User: My target is the large ribosomal subunit protein eL18 from Candidatus Micrarchaeota. What site does my 79-residue minibinder cover?

Target: MKHEKDNQLLRSLIGDLLKTEKPLWIKVAYELSKPRRKRIEVNLSKIDAFANDDETILVPGKVLGSGNVSKKVTVAAFSFSESAKQLISMAGGKAMTIESLRKTNPEGKGVTIIK

Starting binder: QKLSVSELIEISVKKIVKKGKKLEKKGMEEEYIERVMLAIFMFVILELEDKGVNMKEILNNDEKEQEIYNELLEEYRSQ

In silico complex, binder last:
Amino acid sequence: MKHEKDNQLLRSLIGDLLKTEKPLWIKVAYELSKPRRKRIEVNLSKIDAFANDDETILVPGKVLGSGNVSKKVTVAAFSFSESAKQLISMAGGKAMTIESLRKTNPEGKGVTIIK
Amino acid sequence: QKLSVSELIEISVKKIVKKGKKLEKKGMEEEYIERVMLAIFMFVILELEDKGVNMKEILNNDEKEQEIYNELLEEYRSQ
């Protein structure tokens, strides 16, 4: 998440989240802004272990396609590996950007953050 | 009017703390205020980099980022 293009996308996202002034989206902006020794990367296996079917999951980082997902989940993240997108879709779920989730679910109802 | 990275950070910290105090006067909880201030700080660092300021020492150095984050919170709490 530290290359120039990713930094531009991160800046735009943080700004949009801050404008909401809603606690959920402020928390997401905060998680994206925390100083970290490693960027946040979550494997599908962790999502599958913690999520319930039909749940909406938000990862403030990158979702990797390691492991499997059998649950039908909607996952919003800063980025996905291509395999992660495919595996989510094959289980009947949906992969989307955090901004897309915010626009369609501005109140953040039913959103669970996994990091 | 070229300011050093250190001067830009100092100005930014003062502005962000002022925003935090306005939120405090509106009755927002401290945890919410701290989250807003950290997110604004990261937004500012990334905006400065986009404008051509070399922010790599901060962006590529977790300890430096944490130091400035701690300075921001200390300044907020001292006012």

Expert: The site is mostly helical, with hydrophobic target residues such as L10, I14, L18 and I26 alongside R11 and a basic stretch from K34 to R39. The binder approaches mainly through helix 2, with helix 4 meeting the basic stretch. All structures and binding outcomes here are computed, not measured.

User: Does F43→I/Y69→L gain or lose affinity relative to the start?

Expert: It loses predicted affinity. In helix 2, F43 rests against target R11 and G15, whereas isoleucine meets R11 and I14. Binder I40 and M42 lose hydrophobic contacts, suggesting a poorer fit. Position 69 in helix 4 has no lasting contact either way, but may still contribute.

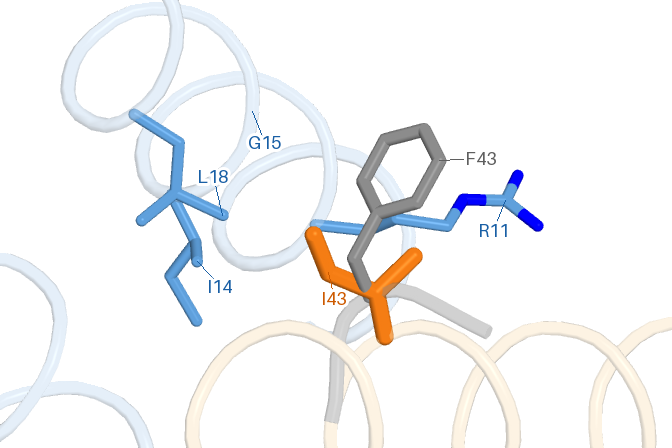
F43→I near target R11, I14, G15 and L18, with the old side chain gray, the new orange and target residues blue. In every panel, a dashed line is a polar contact in that particular model; some don't hold up in repeat predictions, and the text doesn't count them.

User: Can I order D50→E without worrying about losing binding?

Expert: Yes, binding is predicted to improve. This helix 2 position keeps its salt bridge to target R11 and now touches Q8, plausibly because glutamate reaches one carbon farther. This variant becomes the running best.

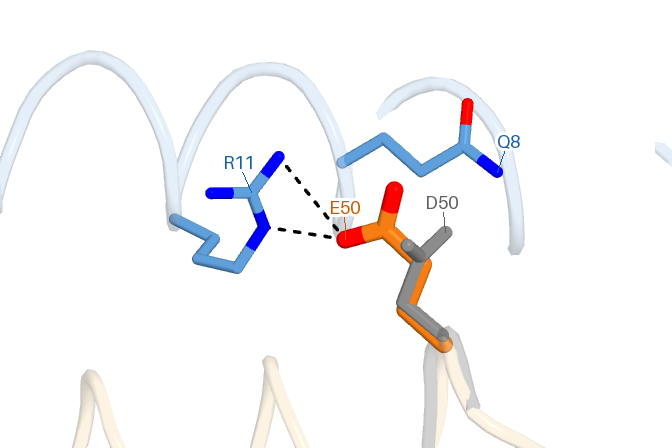
D50→E beside target Q8 and R11.

User: Does L38→Y/D62→Y make a better or a worse binder?

Expert: A far worse one, by prediction. In helix 2, Y38 adds target S33 and K34 to leucine's contact with Y30. In helix 4, however, Y62 gives up aspartate's salt bridge to target R37 and hydrogen bonds to the R36 and R37 backbone, which may outweigh the added packing.

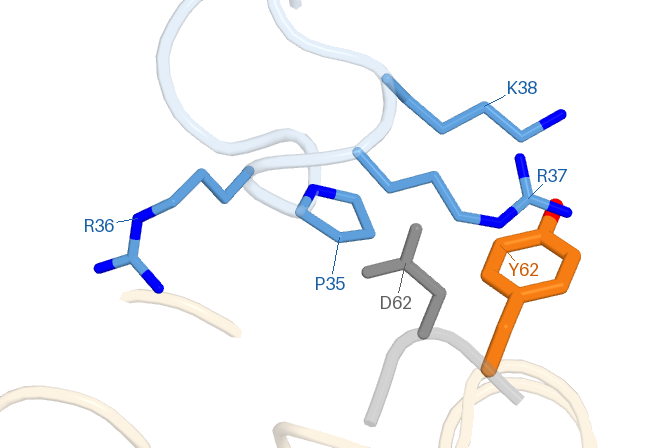
D62→Y beside target P35, R36, R37 and K38.

User: Is complex formation favored or disfavored by L38→H/D62→E?

Expert: Favored in the model, so both join the running best. H38 keeps the contact with target Y30 and adds a hydrogen bond to S33, which leucine cannot make. E62 moves the salt bridge from target R37 to K38. Either substitution could drive the gain.

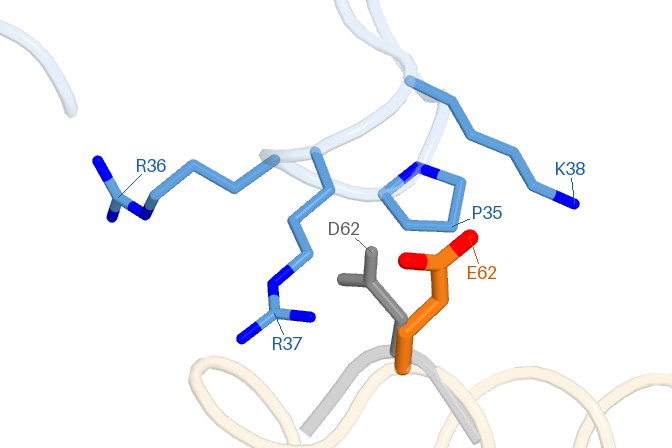
D62→E beside target P35, R36, R37 and K38.

User: Does R35→F/L46→E gain or lose affinity against the running best?

Expert: Predicted affinity falls sharply, and the binder cannot be placed reliably. In helix 2, R35 normally lies against target K27 and Y30, and L46 against N7, L10 and R11. Putting a charge beside target L10 may be costly.

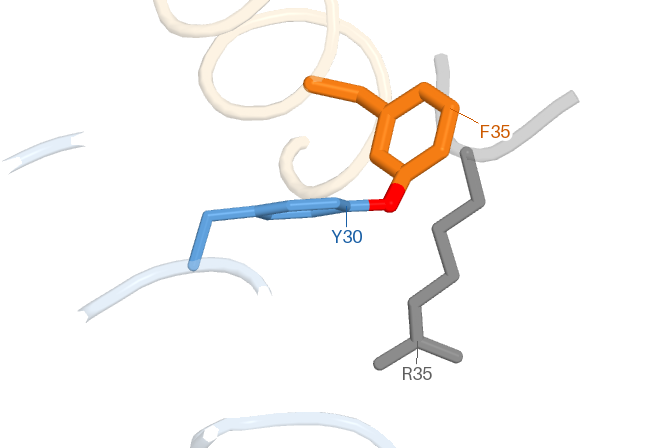
R35→F near target Y30, with the old binder overlaid on the new pose.

User: Can I order F43→W/L46→E without risking binding?

Expert: No, expect a large drop. W43 hydrogen-bonds to the backbone of target R11 but loses G15, while E46 leaves leucine's patch for a salt bridge with target R36. Binder H38 and A39 lose target S33 and A29, respectively, suggesting that helix 2 sits less well.

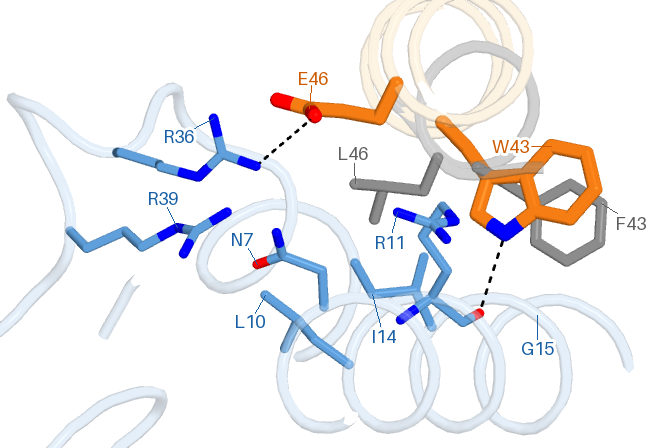
F43→W/L46→E with target L10, R11, I14, G15 and R36.

User: Is the binder better or worse with Y32→D/E62→D?

Expert: Much worse, as modeled. Y32 in helix 2 hydrogen-bonds to the backbone of target E21 and leans on P23 and I26; aspartate keeps only P23. Although D62 pairs with target R37 as well as K38, the binder shifts, perhaps for want of the tyrosine anchor.

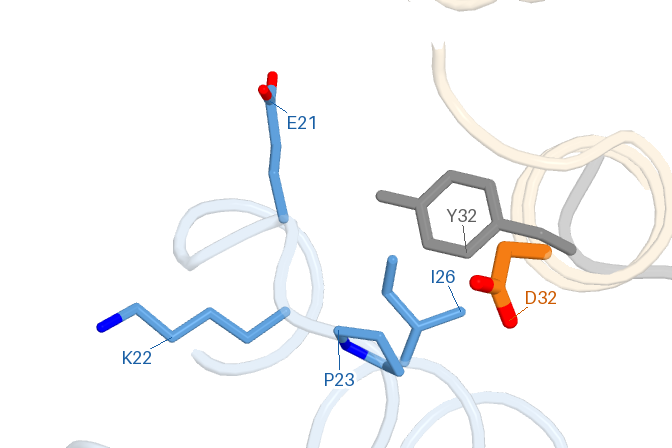
Y32→D beside target E21, K22, P23 and I26.

User: Does E50→V/E65→L favor or disfavor complex formation?

Expert: It is predicted to disfavor it. V50 still touches target R11 but loses the salt bridge and the Q8 contact. In helix 4, L65 lacks glutamate's steady contact with target P35. Either loss could matter.

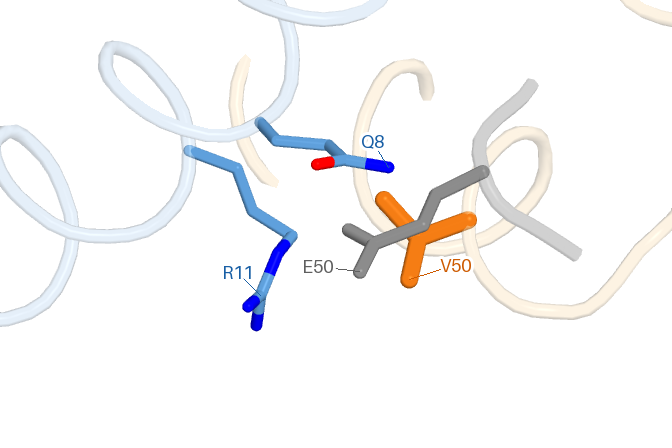
E50→V beside target Q8 and R11.

User: Does affinity rise or fall with Y32→S/L59→I?

Expert: Computed affinity falls steeply. Serine only grazes target P23 and I26 and loses the hydrogen bond to E21, again suggesting that tyrosine's size matters. Position 59 in helix 3 goes from brushing target N7 to bonding with R37 through its own backbone, while binder H38 loses target S33.

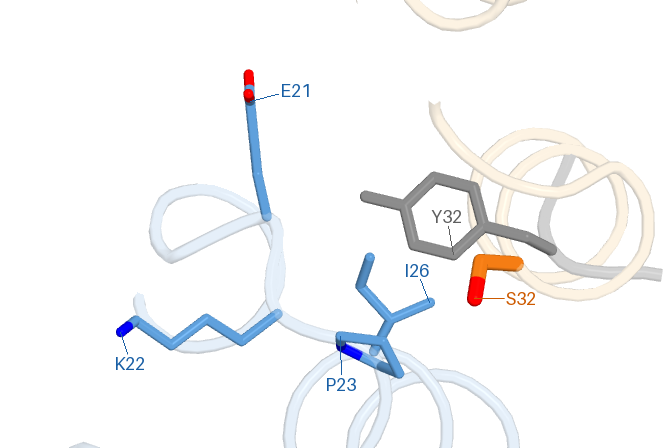
Y32→S beside target E21, K22, P23 and I26.

User: Is L46→Q safe to order without losing binding?

Expert: No, predicted binding drops greatly, and no dependable bound arrangement emerges. This substitution isolates position 46. Glutamine is similar in size to leucine but polar, so the patch formed by target N7, L10 and R11 probably needs hydrophobic packing.

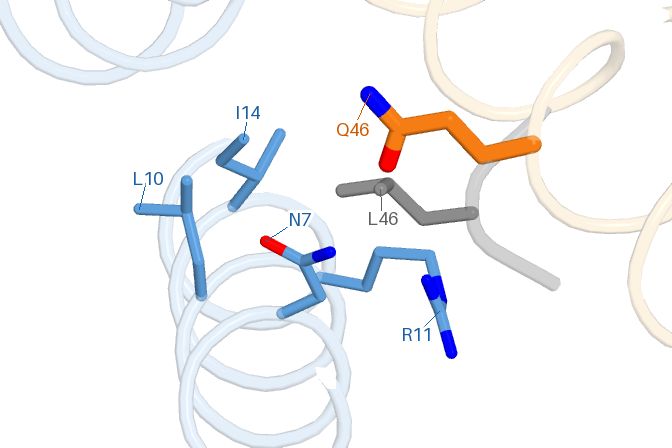
L46→Q near target N7, L10, R11 and I14.

User: Does H38→V/E62→Y give a better or a worse binder?

Expert: A far worse one in the prediction, with its placement uncertain. Valine cannot supply histidine's hydrogen bond to target S33, nor tyrosine the salt bridge to target K38, so both may contribute.

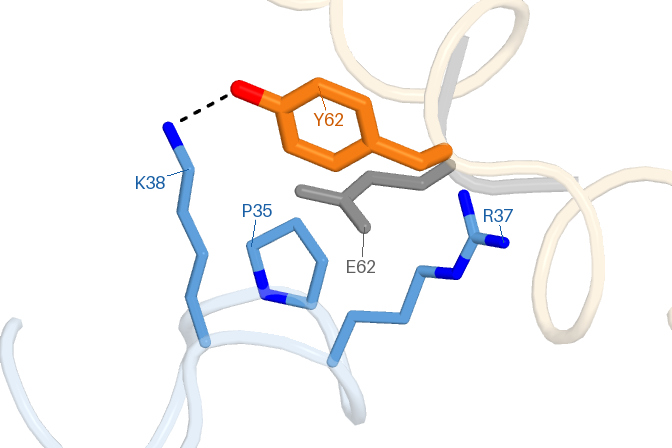
E62→Y near target P35, R37 and K38.

User: Is complex formation favored or disfavored by K15→E/V44→A?

Expert: Neither; predicted formation is about the same, and the running best stays. Binder positions 15 in helix 1 and 44 in helix 2 have no persistent target contact before or after, which may explain the tolerance.

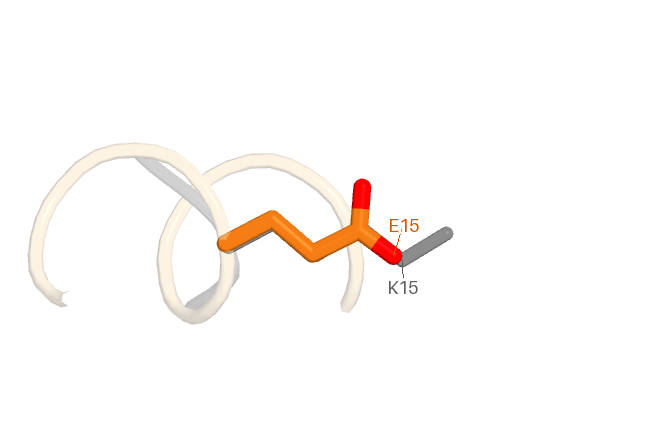
K15→E, with no target residue close enough to draw.

User: Does R35→V/E65→Q gain or lose affinity?

Expert: It loses a great deal of predicted affinity, leaving no trustworthy pose. Short, branched valine may fail to replace arginine's packing against target K27 and Y30, and it suits helices poorly. Changing E65, which touches target P35, could also hurt.

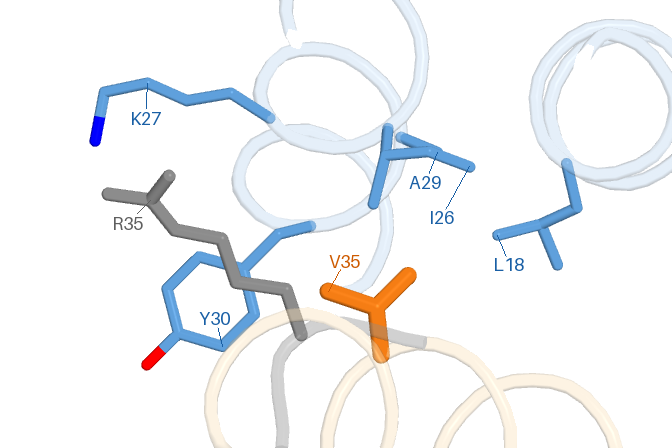
R35→V near target I26, K27, A29 and Y30.

User: Can I order L46→Y/E50→D and expect to keep binding?

Expert: No, a large loss is predicted. Y46 abandons leucine's patch to hydrogen-bond with the backbone of target S33 and K34, so its ring may not fit the original space. D50 keeps the salt bridge to target R11 but loses Q8.

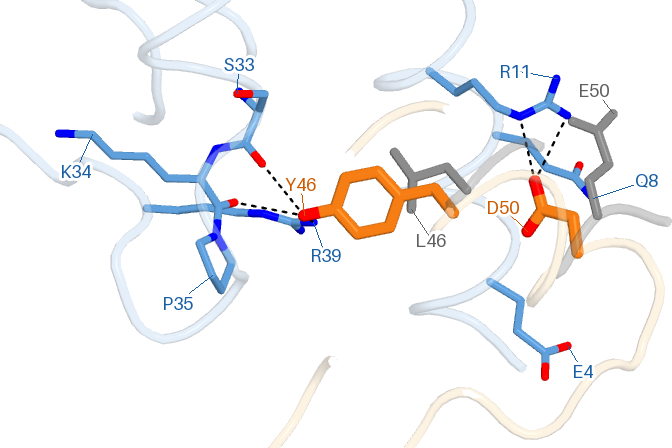
L46→Y/E50→D with target Q8, R11, S33 and K34.

User: Does E62→D/E65→F make the binder better or worse?

Expert: Better, by prediction, and both enter the running best. D62 trades the salt bridge with target K38 for one with R37 and regains hydrogen bonds to the R36 and R37 backbone. F65 touches target P35 as glutamate does, and aromatic rings often stack well on proline. Their contributions cannot be separated.

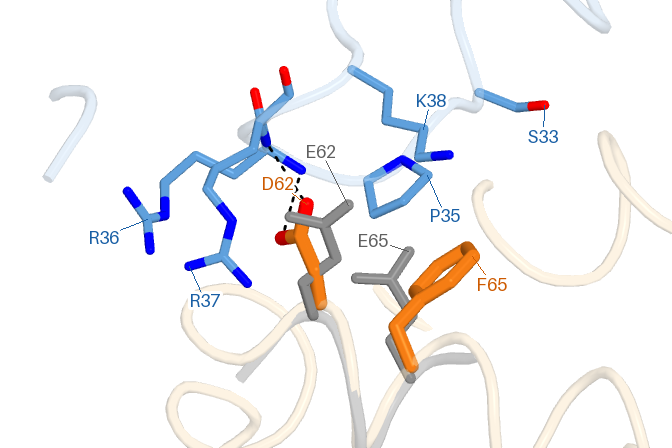
E62→D/E65→F beside target P35, R36, R37 and K38.

User: Does F43→Y/D62→W favor or disfavor the complex?

Expert: It strongly disfavors the modeled complex, whose geometry becomes unreliable. Tyrosine adds a hydroxyl where F43 meets target R11, I14 and G15, and tryptophan removes the charge paired with target R37. Either could be responsible.

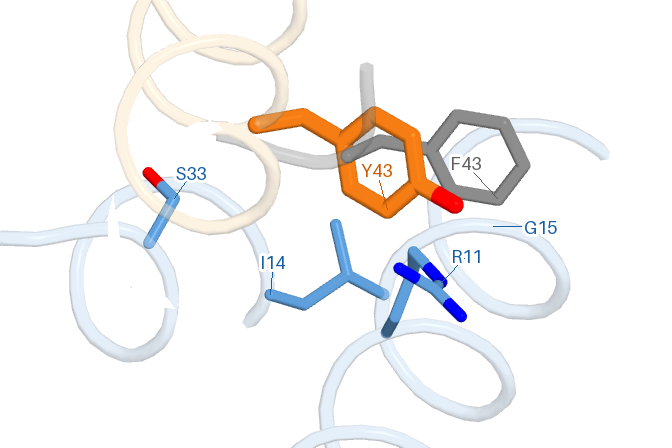
F43→Y near target R11, I14, G15 and S33.

User: Does R35→W/E63→Q gain or lose affinity?

Expert: Neither; predicted affinity is comparable, so the running best stays. W35 retains target K27 and Y30, adds I26 and removes a positive charge near K27. In helix 4, Q63 loses a faint contact with target R37. The contacts do not explain why no gain follows.

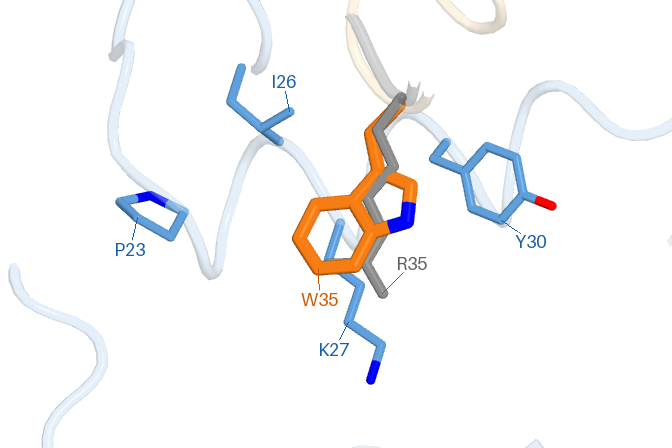
R35→W beside target P23, I26, K27 and Y30.

User: Which variant ranks highest overall?

Expert: The one carrying L38→H/D50→E/E65→F, with position 62 back at aspartate. It is predicted to bind far better than the start, and its interface is modeled with confidence.

Sequence: QKLSVSELIEISVKKIVKKGKKLEKKGMEEEYIERVMHAIFMFVILELEEKGVNMKEILNNDEKFQEIYNELLEEYRSQ

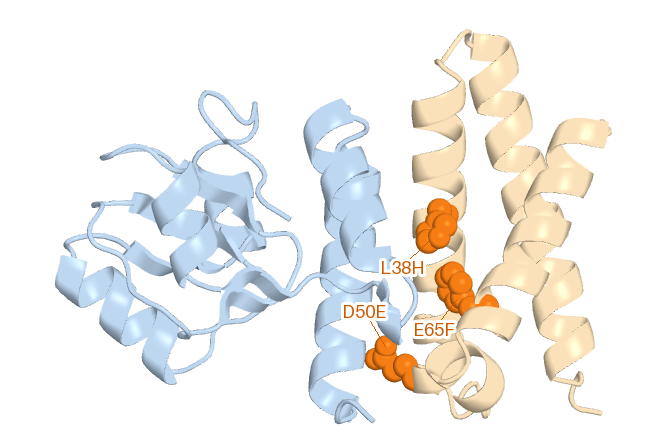
The whole final complex, target pale blue and binder pale orange, with side chains that differ from the start as orange spheres.

User: What does this target want from a binder?

Expert: The predictions favor a closely fitted, largely hydrophobic face on helix 2. The clearest case is binder L46, against target N7, L10 and R11. Paired substitutions also support F43 against target I14 and G15, and Y32 against P23 and I26 with its hydrogen bond to E21. Between them, binder V36, A39, I40 and M42 complete the face, though no variant alters them. Position 35 appears to need a long or broad side chain, such as arginine or tryptophan, over target K27 and Y30.

Around that face, the predictions favor glutamate at binder position 50 for target Q8 and R11. With less certainty about individual credit, they favor histidine at 38 for target S33, an acidic residue at 62 for the basic stretch, and phenylalanine at 65 for target P35.

They argue against polar or bulky replacements at binder position 46, small residues at 32, aromatics at 62 and replacing F43. New salt bridges or hydrogen bonds are no assurance of better predicted binding when helix 2 loses its existing contacts.